Fitting a helical minibinder to a bacterial DUF1330 protein

How does a helix hold on to a surface where charged side chains, nonpolar patches and exposed backbone lie side by side? Each polar group it covers gives up water and needs a suitable partner in return. That is the problem posed by our target, a bacterial DUF1330 domain-containing protein.

The target sequence is: MEKEILSFETIVGLQVKDEVLYTEYRKAMKPILEQYEGGFRYDFKIQEMLKSETKEPINRVFLIYFKNKESKLNFFADPEYKKVREKYFVPSVESTTQIAEYERFVD

We start from this 81-residue minibinder: HLSREELKQLYEETLYMINELMWFEYIEATNMEKRIDKSSGLSEKEKKEAKQKLKKVLEMVEMMIKMLQKLLKMVEEALNQ

This is the structural model for those sequences.
């Protein structure tokens, strides 16, 4: 029996320095993300970081998913997403950490 | 030369490499640029030079991504024959 890929998933930690501007990023990027069959499974504001492998502070953690790697690649290459990222994400975020990345399979 | 299974493996490995390079471009390079800007140990001239070197690395990464995307298309075409 062949395993079928449900989604390609990435857990990301951020140091958000401008919450208002970052909220604008989420509003602007979300419809583009949906065009590429992506979404969020979890999204947390972090009250306290008790342990980390990285020196970068993390105050936001989310799980973003795509249908597959191709969808992720196409989303990040999309010219409209790139405009949204430069306008809202880059100035609102001090650092980004990839915590984990994996394929999730259908049972 | 390559079997269907070897072509599928090559396709997945190429995607993996593209994903790693894309993450470097969007995450690690951005983090690096912000660290350069915040450095107390670099002059404004040294910060400018470091950013220019980073820009050249990113241009190379973009070229590598384009080459890998061409490979991905060739493998996809071979799988469809």

Every structure and every verdict on binding here comes from prediction, and none has been measured.

The binder's first helix lies across the site. Its Leu15, Ile18, Met22 and Tyr26 follow a helical stretch of the target from Lys69 to Phe76, while its Trp23, Ile27 and Asn31 face a target strand. Each variant is compared with the parent sequence, meaning the best design up to that point.

We begin with Asn19 to Ser, and predicted binding is weaker. In the parent, the binder's asparagine hydrogen-bonds to target Lys72 and Glu101, linking a helix to a strand. Serine may be too short for that job, but this variant cannot be placed reliably on the target, so its contacts are unknown.

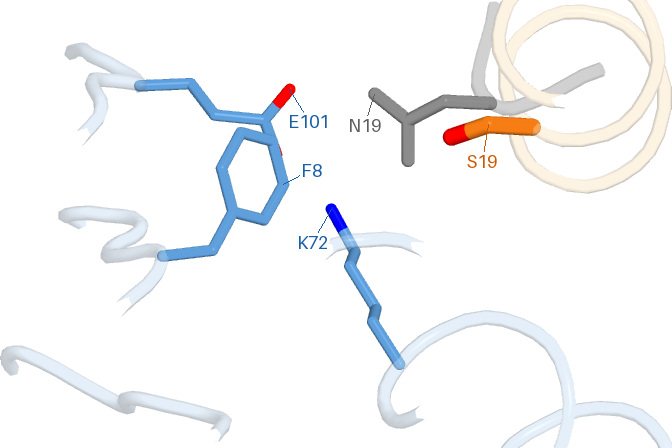
Binder Asn19 to Ser, with the old side chain gray, the new one orange, and target Phe8, Lys72 and Glu101 blue. Dashes in these pictures mark polar contacts in a single prediction; the discussion ignores those that don't recur across predictions.

Tyr16 to Asp comes out ahead in the prediction. The tyrosine has no lasting contact with the target, whereas aspartate forms a salt bridge with target Lys69. An idle position now offers a complementary charge, which probably explains the gain. Asp16 joins the parent sequence.

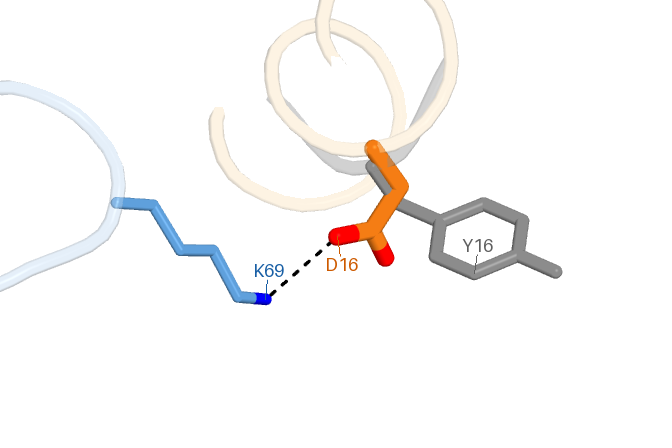
Binder Tyr16 to Asp, beside target Lys69.

With Leu15 to Pro, predicted affinity falls sharply. Leucine rests against target Lys69 and Glu70, and the proline variant yields no trustworthy binding arrangement. Proline lacks the backbone amide hydrogen that a helix relies on, so it likely distorts the very helix that carries the interface.

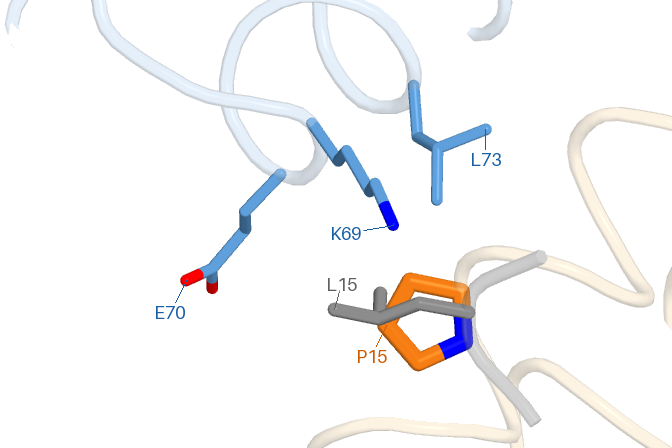
Binder Leu15 to Pro, with target Lys69, Glu70 and Leu73.

Met22 to Gln is predicted to stabilize the complex. Methionine lies against target Leu73, Phe76 and Ala77, while glutamine hydrogen-bonds to the backbone of Leu73. Even a nonpolar patch has polar backbone, and pairing with it seems to outweigh both the lost packing and a lost hydrogen bond from binder Tyr26 to target Lys82. Gln22 is carried forward.

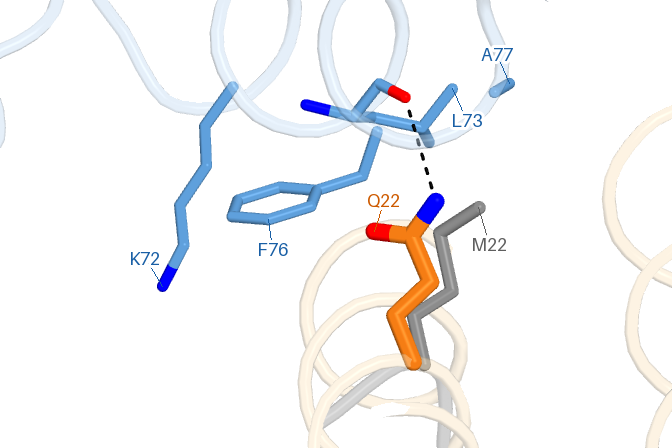
Binder Met22 to Gln, among target Lys72, Leu73, Phe76 and Ala77.

Farther along the helix, Lys34 to Trp comes out behind in the prediction. Lysine sits near the like charge of target Lys17, but it also hydrogen-bonds to the backbone of target Val90 and Val93. Tryptophan gives up those bonds and leans on target Glu56, Pro57 and Glu94, apparently a poor exchange.

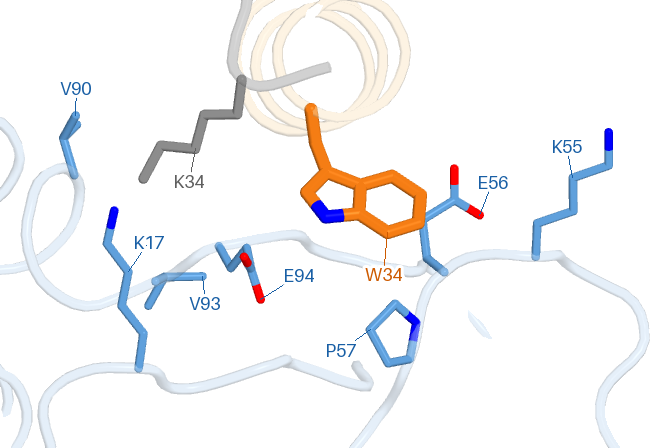
Binder Lys34 to Trp, with target residues including Lys17, Glu56, Pro57, Val90, Val93 and Glu94.

Predicted binding is weaker for Leu15 to Trp. The ring keeps leucine's contacts with target Lys69 and Glu70 and also reaches Leu73, but binder Tyr11 loses its hydrogen bond and packing with target Glu70. The extra bulk may be disturbing this neighbor one helical turn away.

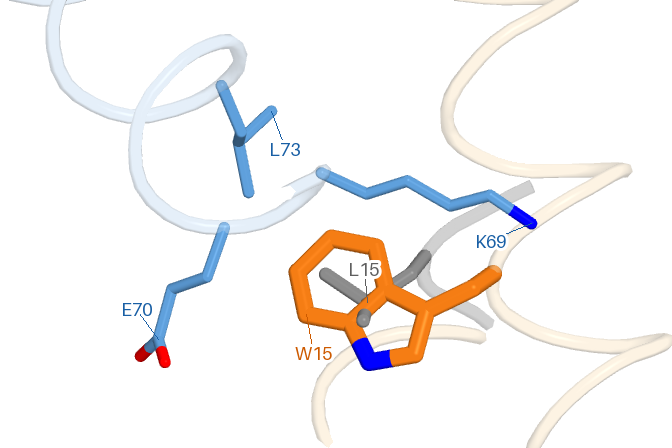
Binder Leu15 to Trp, alongside target Lys69, Glu70 and Leu73.

Asp16 to Ala is predicted to destabilize the complex greatly. The salt bridge to target Lys69 disappears, and alanine finds no steady partner. Since alanine generally suits a helix better than aspartate does, the missing charge pair is the likely cause.

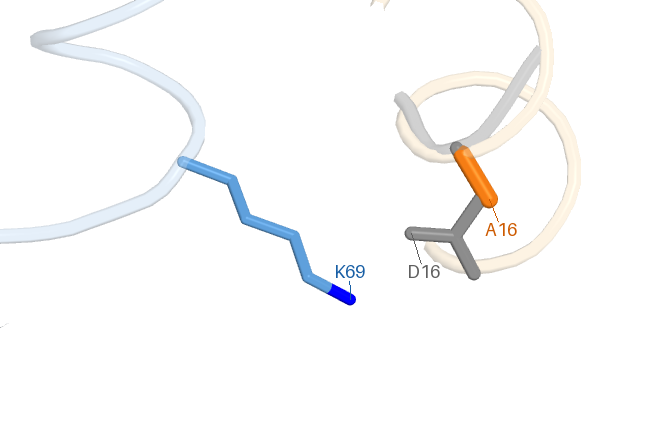
Binder Asp16 to Ala, near target Lys69.

Asn31 to Trp comes out far behind in the prediction. Asparagine touches target Ser95 and hydrogen-bonds to the backbone of Thr96, and tryptophan keeps only the Ser95 contact. Binder Ile27 and Thr30 pick up some packing, but this apparently cannot replace an amide paired with the target's strand.

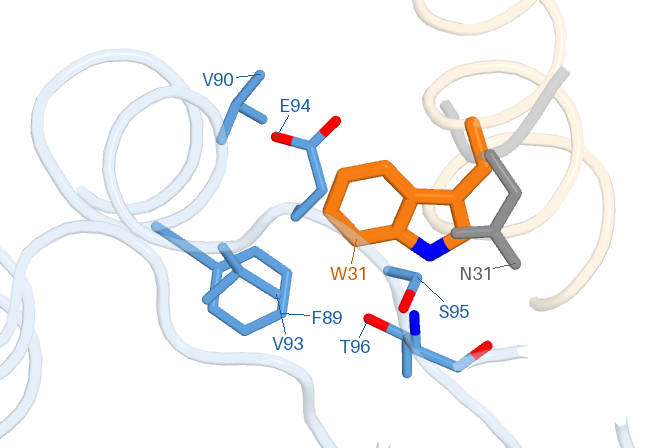
Binder Asn31 to Trp, with target Phe89, Val90 and Val93 through Thr96.

For Asp16 to Tyr, predicted binding is much weaker. Restoring the starting residue removes the salt bridge to target Lys69, and the ring again makes no persistent contact. No other contact changes, which strengthens the case for a negative charge here.

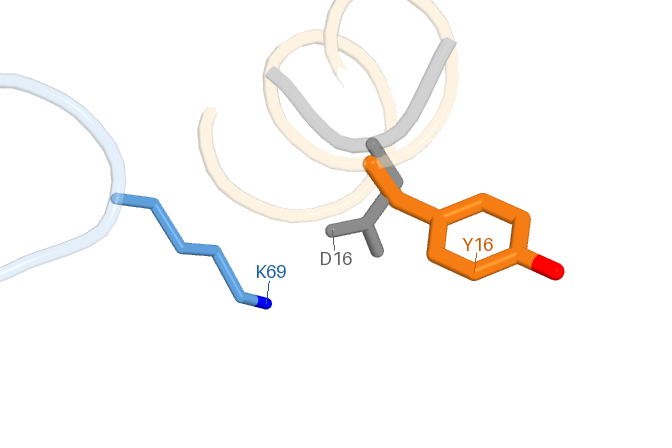
Binder Asp16 to Tyr, shown with target Lys69.

Predicted affinity falls with Lys34 to Val. Valine still touches target Glu94, but its side chain cannot hydrogen-bond to the backbone of Val90 or Val93. Both a small and a large hydrophobic replacement fall short, suggesting that lysine's amino group matters. Both also cost binder Tyr26 its bond to the backbone of target Phe76, which may contribute.

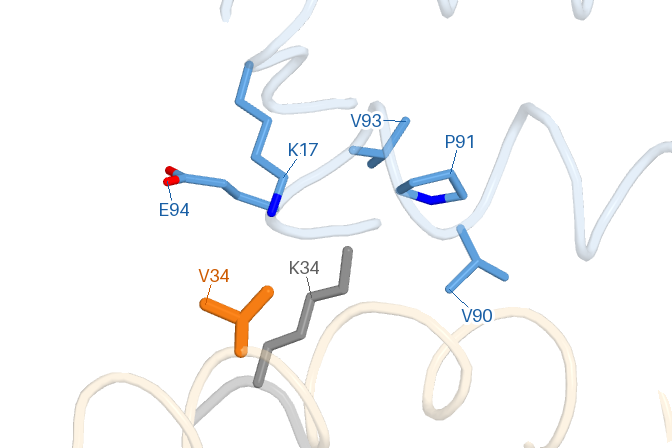
Binder Lys34 to Val, with target Lys17, Val90, Pro91, Val93 and Glu94.

The substitution Asn31 to Ser is predicted to destabilize the complex. Serine holds on to neither target Ser95 nor the Thr96 backbone, and binder Thr30 loses its hydrogen bond to target Arg85. Being polar seems insufficient without asparagine's reach and geometry.

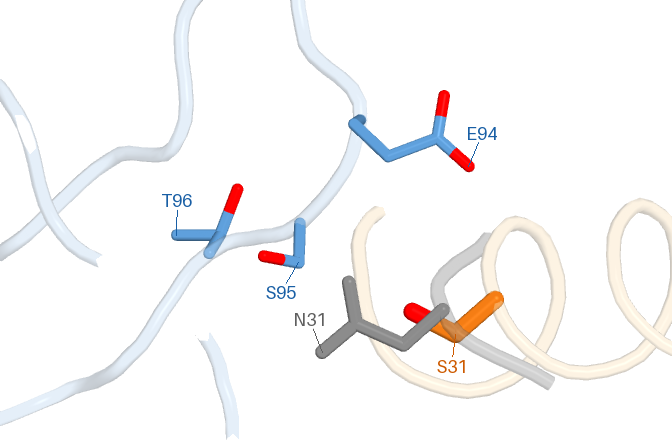
Binder Asn31 to Ser, opposite target Glu94, Ser95 and Thr96.

With Asp16 to Asn, predicted binding is weaker. Asparagine has nearly the same shape and still reaches target Lys69, but a neutral hydrogen bond replaces the salt bridge. The penalty is smaller than for alanine or tyrosine, as we would expect if part of the interaction survives.

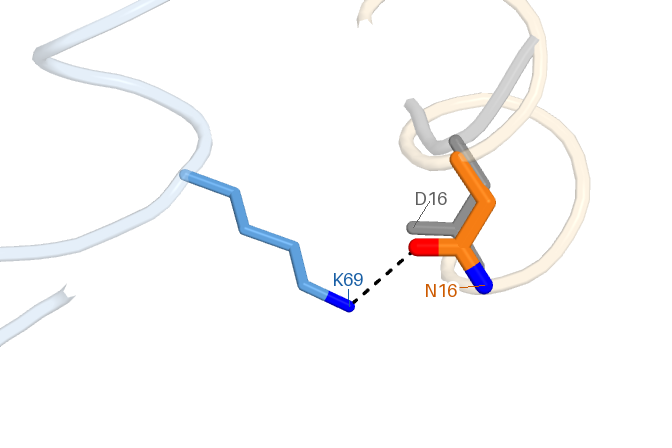
Binder Asp16 to Asn, next to target Lys69.

Thr30 to Gln comes out behind in the prediction. Glutamine preserves threonine's hydrogen bond to target Arg85 and adds packing against target Val90, while binder Tyr26 regains its bond to target Lys82. These contacts do not explain the setback, and threonine stays.

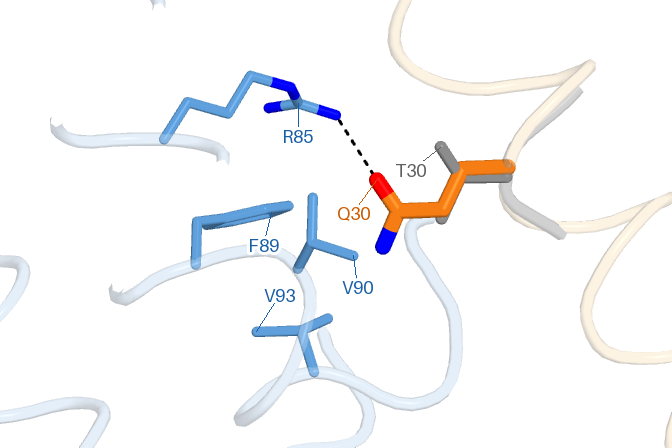
Binder Thr30 to Gln, with target Arg85, Phe89, Val90 and Val93.

With Trp23 to Tyr, predicted affinity rises sharply. Tryptophan lies against target Thr97 and Gln98, whereas tyrosine touches only Gln98, and binder Tyr26 and Lys34 also lose some packing. Perhaps the smaller ring sits more easily over the strand, but the contacts do not account for so large a gain. Tyr23 enters the parent sequence.

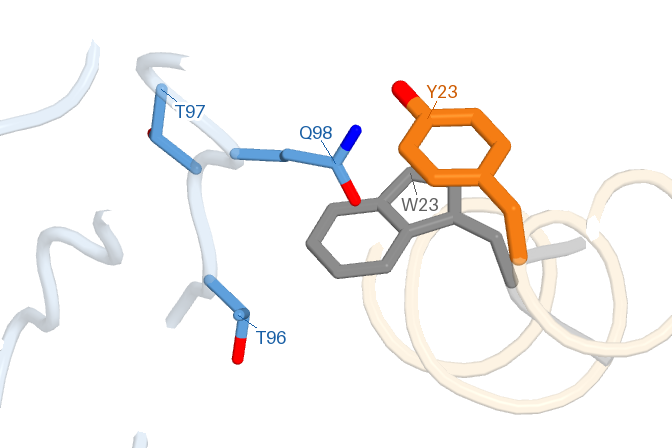
Binder Trp23 to Tyr, beside target Thr96, Thr97 and Gln98.

On this new parent, Asn31 to Trp again gives much weaker predicted binding. This time the contact with target Ser95 goes along with the bond to the Thr96 backbone, and binder Lys34 no longer rests on target Val90. In either background, the bulky ring seems a poor match for the strand.

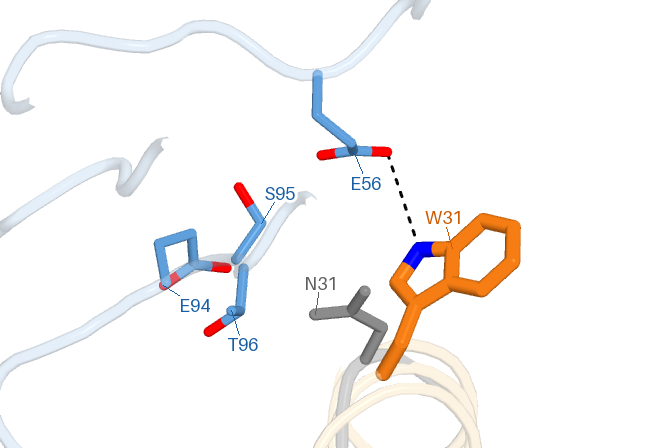
Binder Asn31 to Trp, with target Glu56, Glu94, Ser95 and Thr96.

Asn19 to Ser, made on the same parent, is predicted to destabilize the complex. Now we can see the serine, which merely grazes target Leu73 and misses asparagine's partners, Lys72 and Glu101. That supports the idea that it is too short. Binder Glu12 also loses its salt bridge to target Lys69, while escaping the like charge of target Glu103.

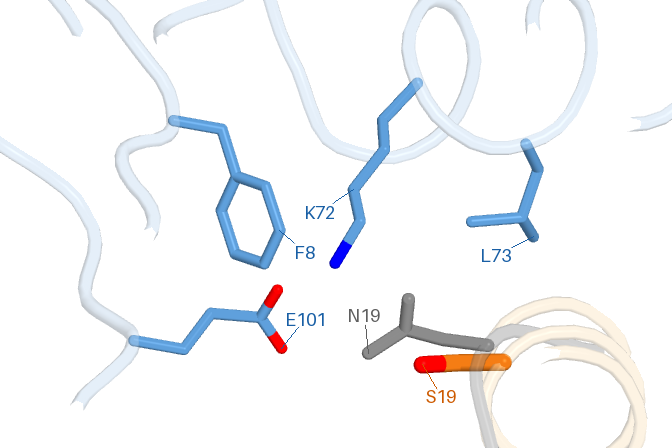
Binder Asn19 to Ser, with target Phe8, Lys72, Leu73 and Glu101.

On the binder's second helix, Gln69 to Phe makes predicted binding stronger. Glutamine touches only target Leu73, while phenylalanine spreads across Leu73, Asn74 and Ala77. Binder Leu15 and Asn19 also close in on that leucine. Burying it more fully plausibly outweighs the lost salt bridge between binder Glu12 and target Lys69, and the substitution is kept.

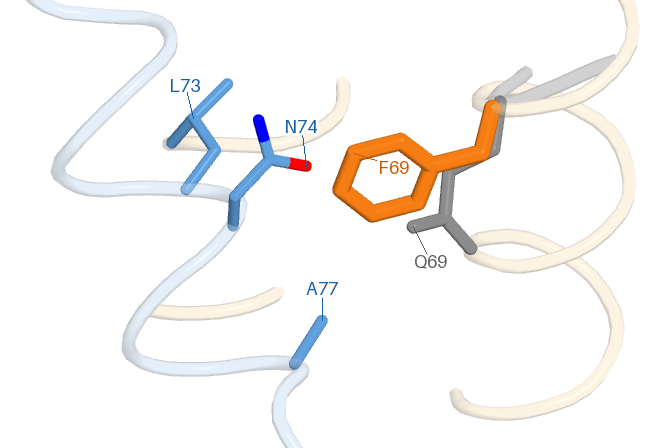
Binder Gln69 to Phe, with target Leu73, Asn74 and Ala77.

The best design overall combines Tyr16 to Asp, Met22 to Gln, Trp23 to Tyr and Gln69 to Phe. It comes out far ahead of the start in the prediction, with a confidently modelled interface.

Its sequence is: HLSREELKQLYEETLDMINELQYFEYIEATNMEKRIDKSSGLSEKEKKEAKQKLKKVLEMVEMMIKMLFKLLKMVEEALNQ

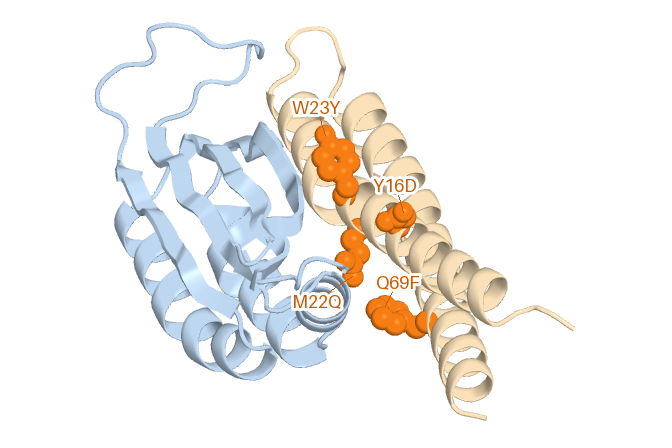
The whole final complex, with the target pale blue, the binder pale orange, and side chains that differ from the start as orange spheres.

So what does this target want? Along its helical stretch, the predictions favor a negative charge at binder position 16 facing target Lys69, with leucine beside it at 15. Around target Leu73, they favor nonpolar cover, including an aromatic ring at binder position 69. They also favor amides of suitable reach: binder Asn19 between target Lys72 and Glu101, binder Gln22 at the backbone of target Leu73, and binder Asn31 at the backbone of target Thr96.

Tyrosine is preferred to tryptophan at binder position 23, threonine to glutamine at 30, and lysine at 34, where it can bond to the backbone of target Val90 and Val93. Binder Tyr26 against target Phe76 and Arg85, and the salt bridges from binder Arg35 and Lys38 to target Glu56 and Glu94, also belong to the modelled interface, though no variant tests them.

The predictions argue against proline at binder position 15, removing the charge at 16, shortening 19 or 31 to serine, valine at 34, and tryptophan at 15, 31 or 34. On this surface, they tend to favor a well-matched polar partner over added bulk, and reward a larger nonpolar side chain where the binder's second helix meets target Leu73.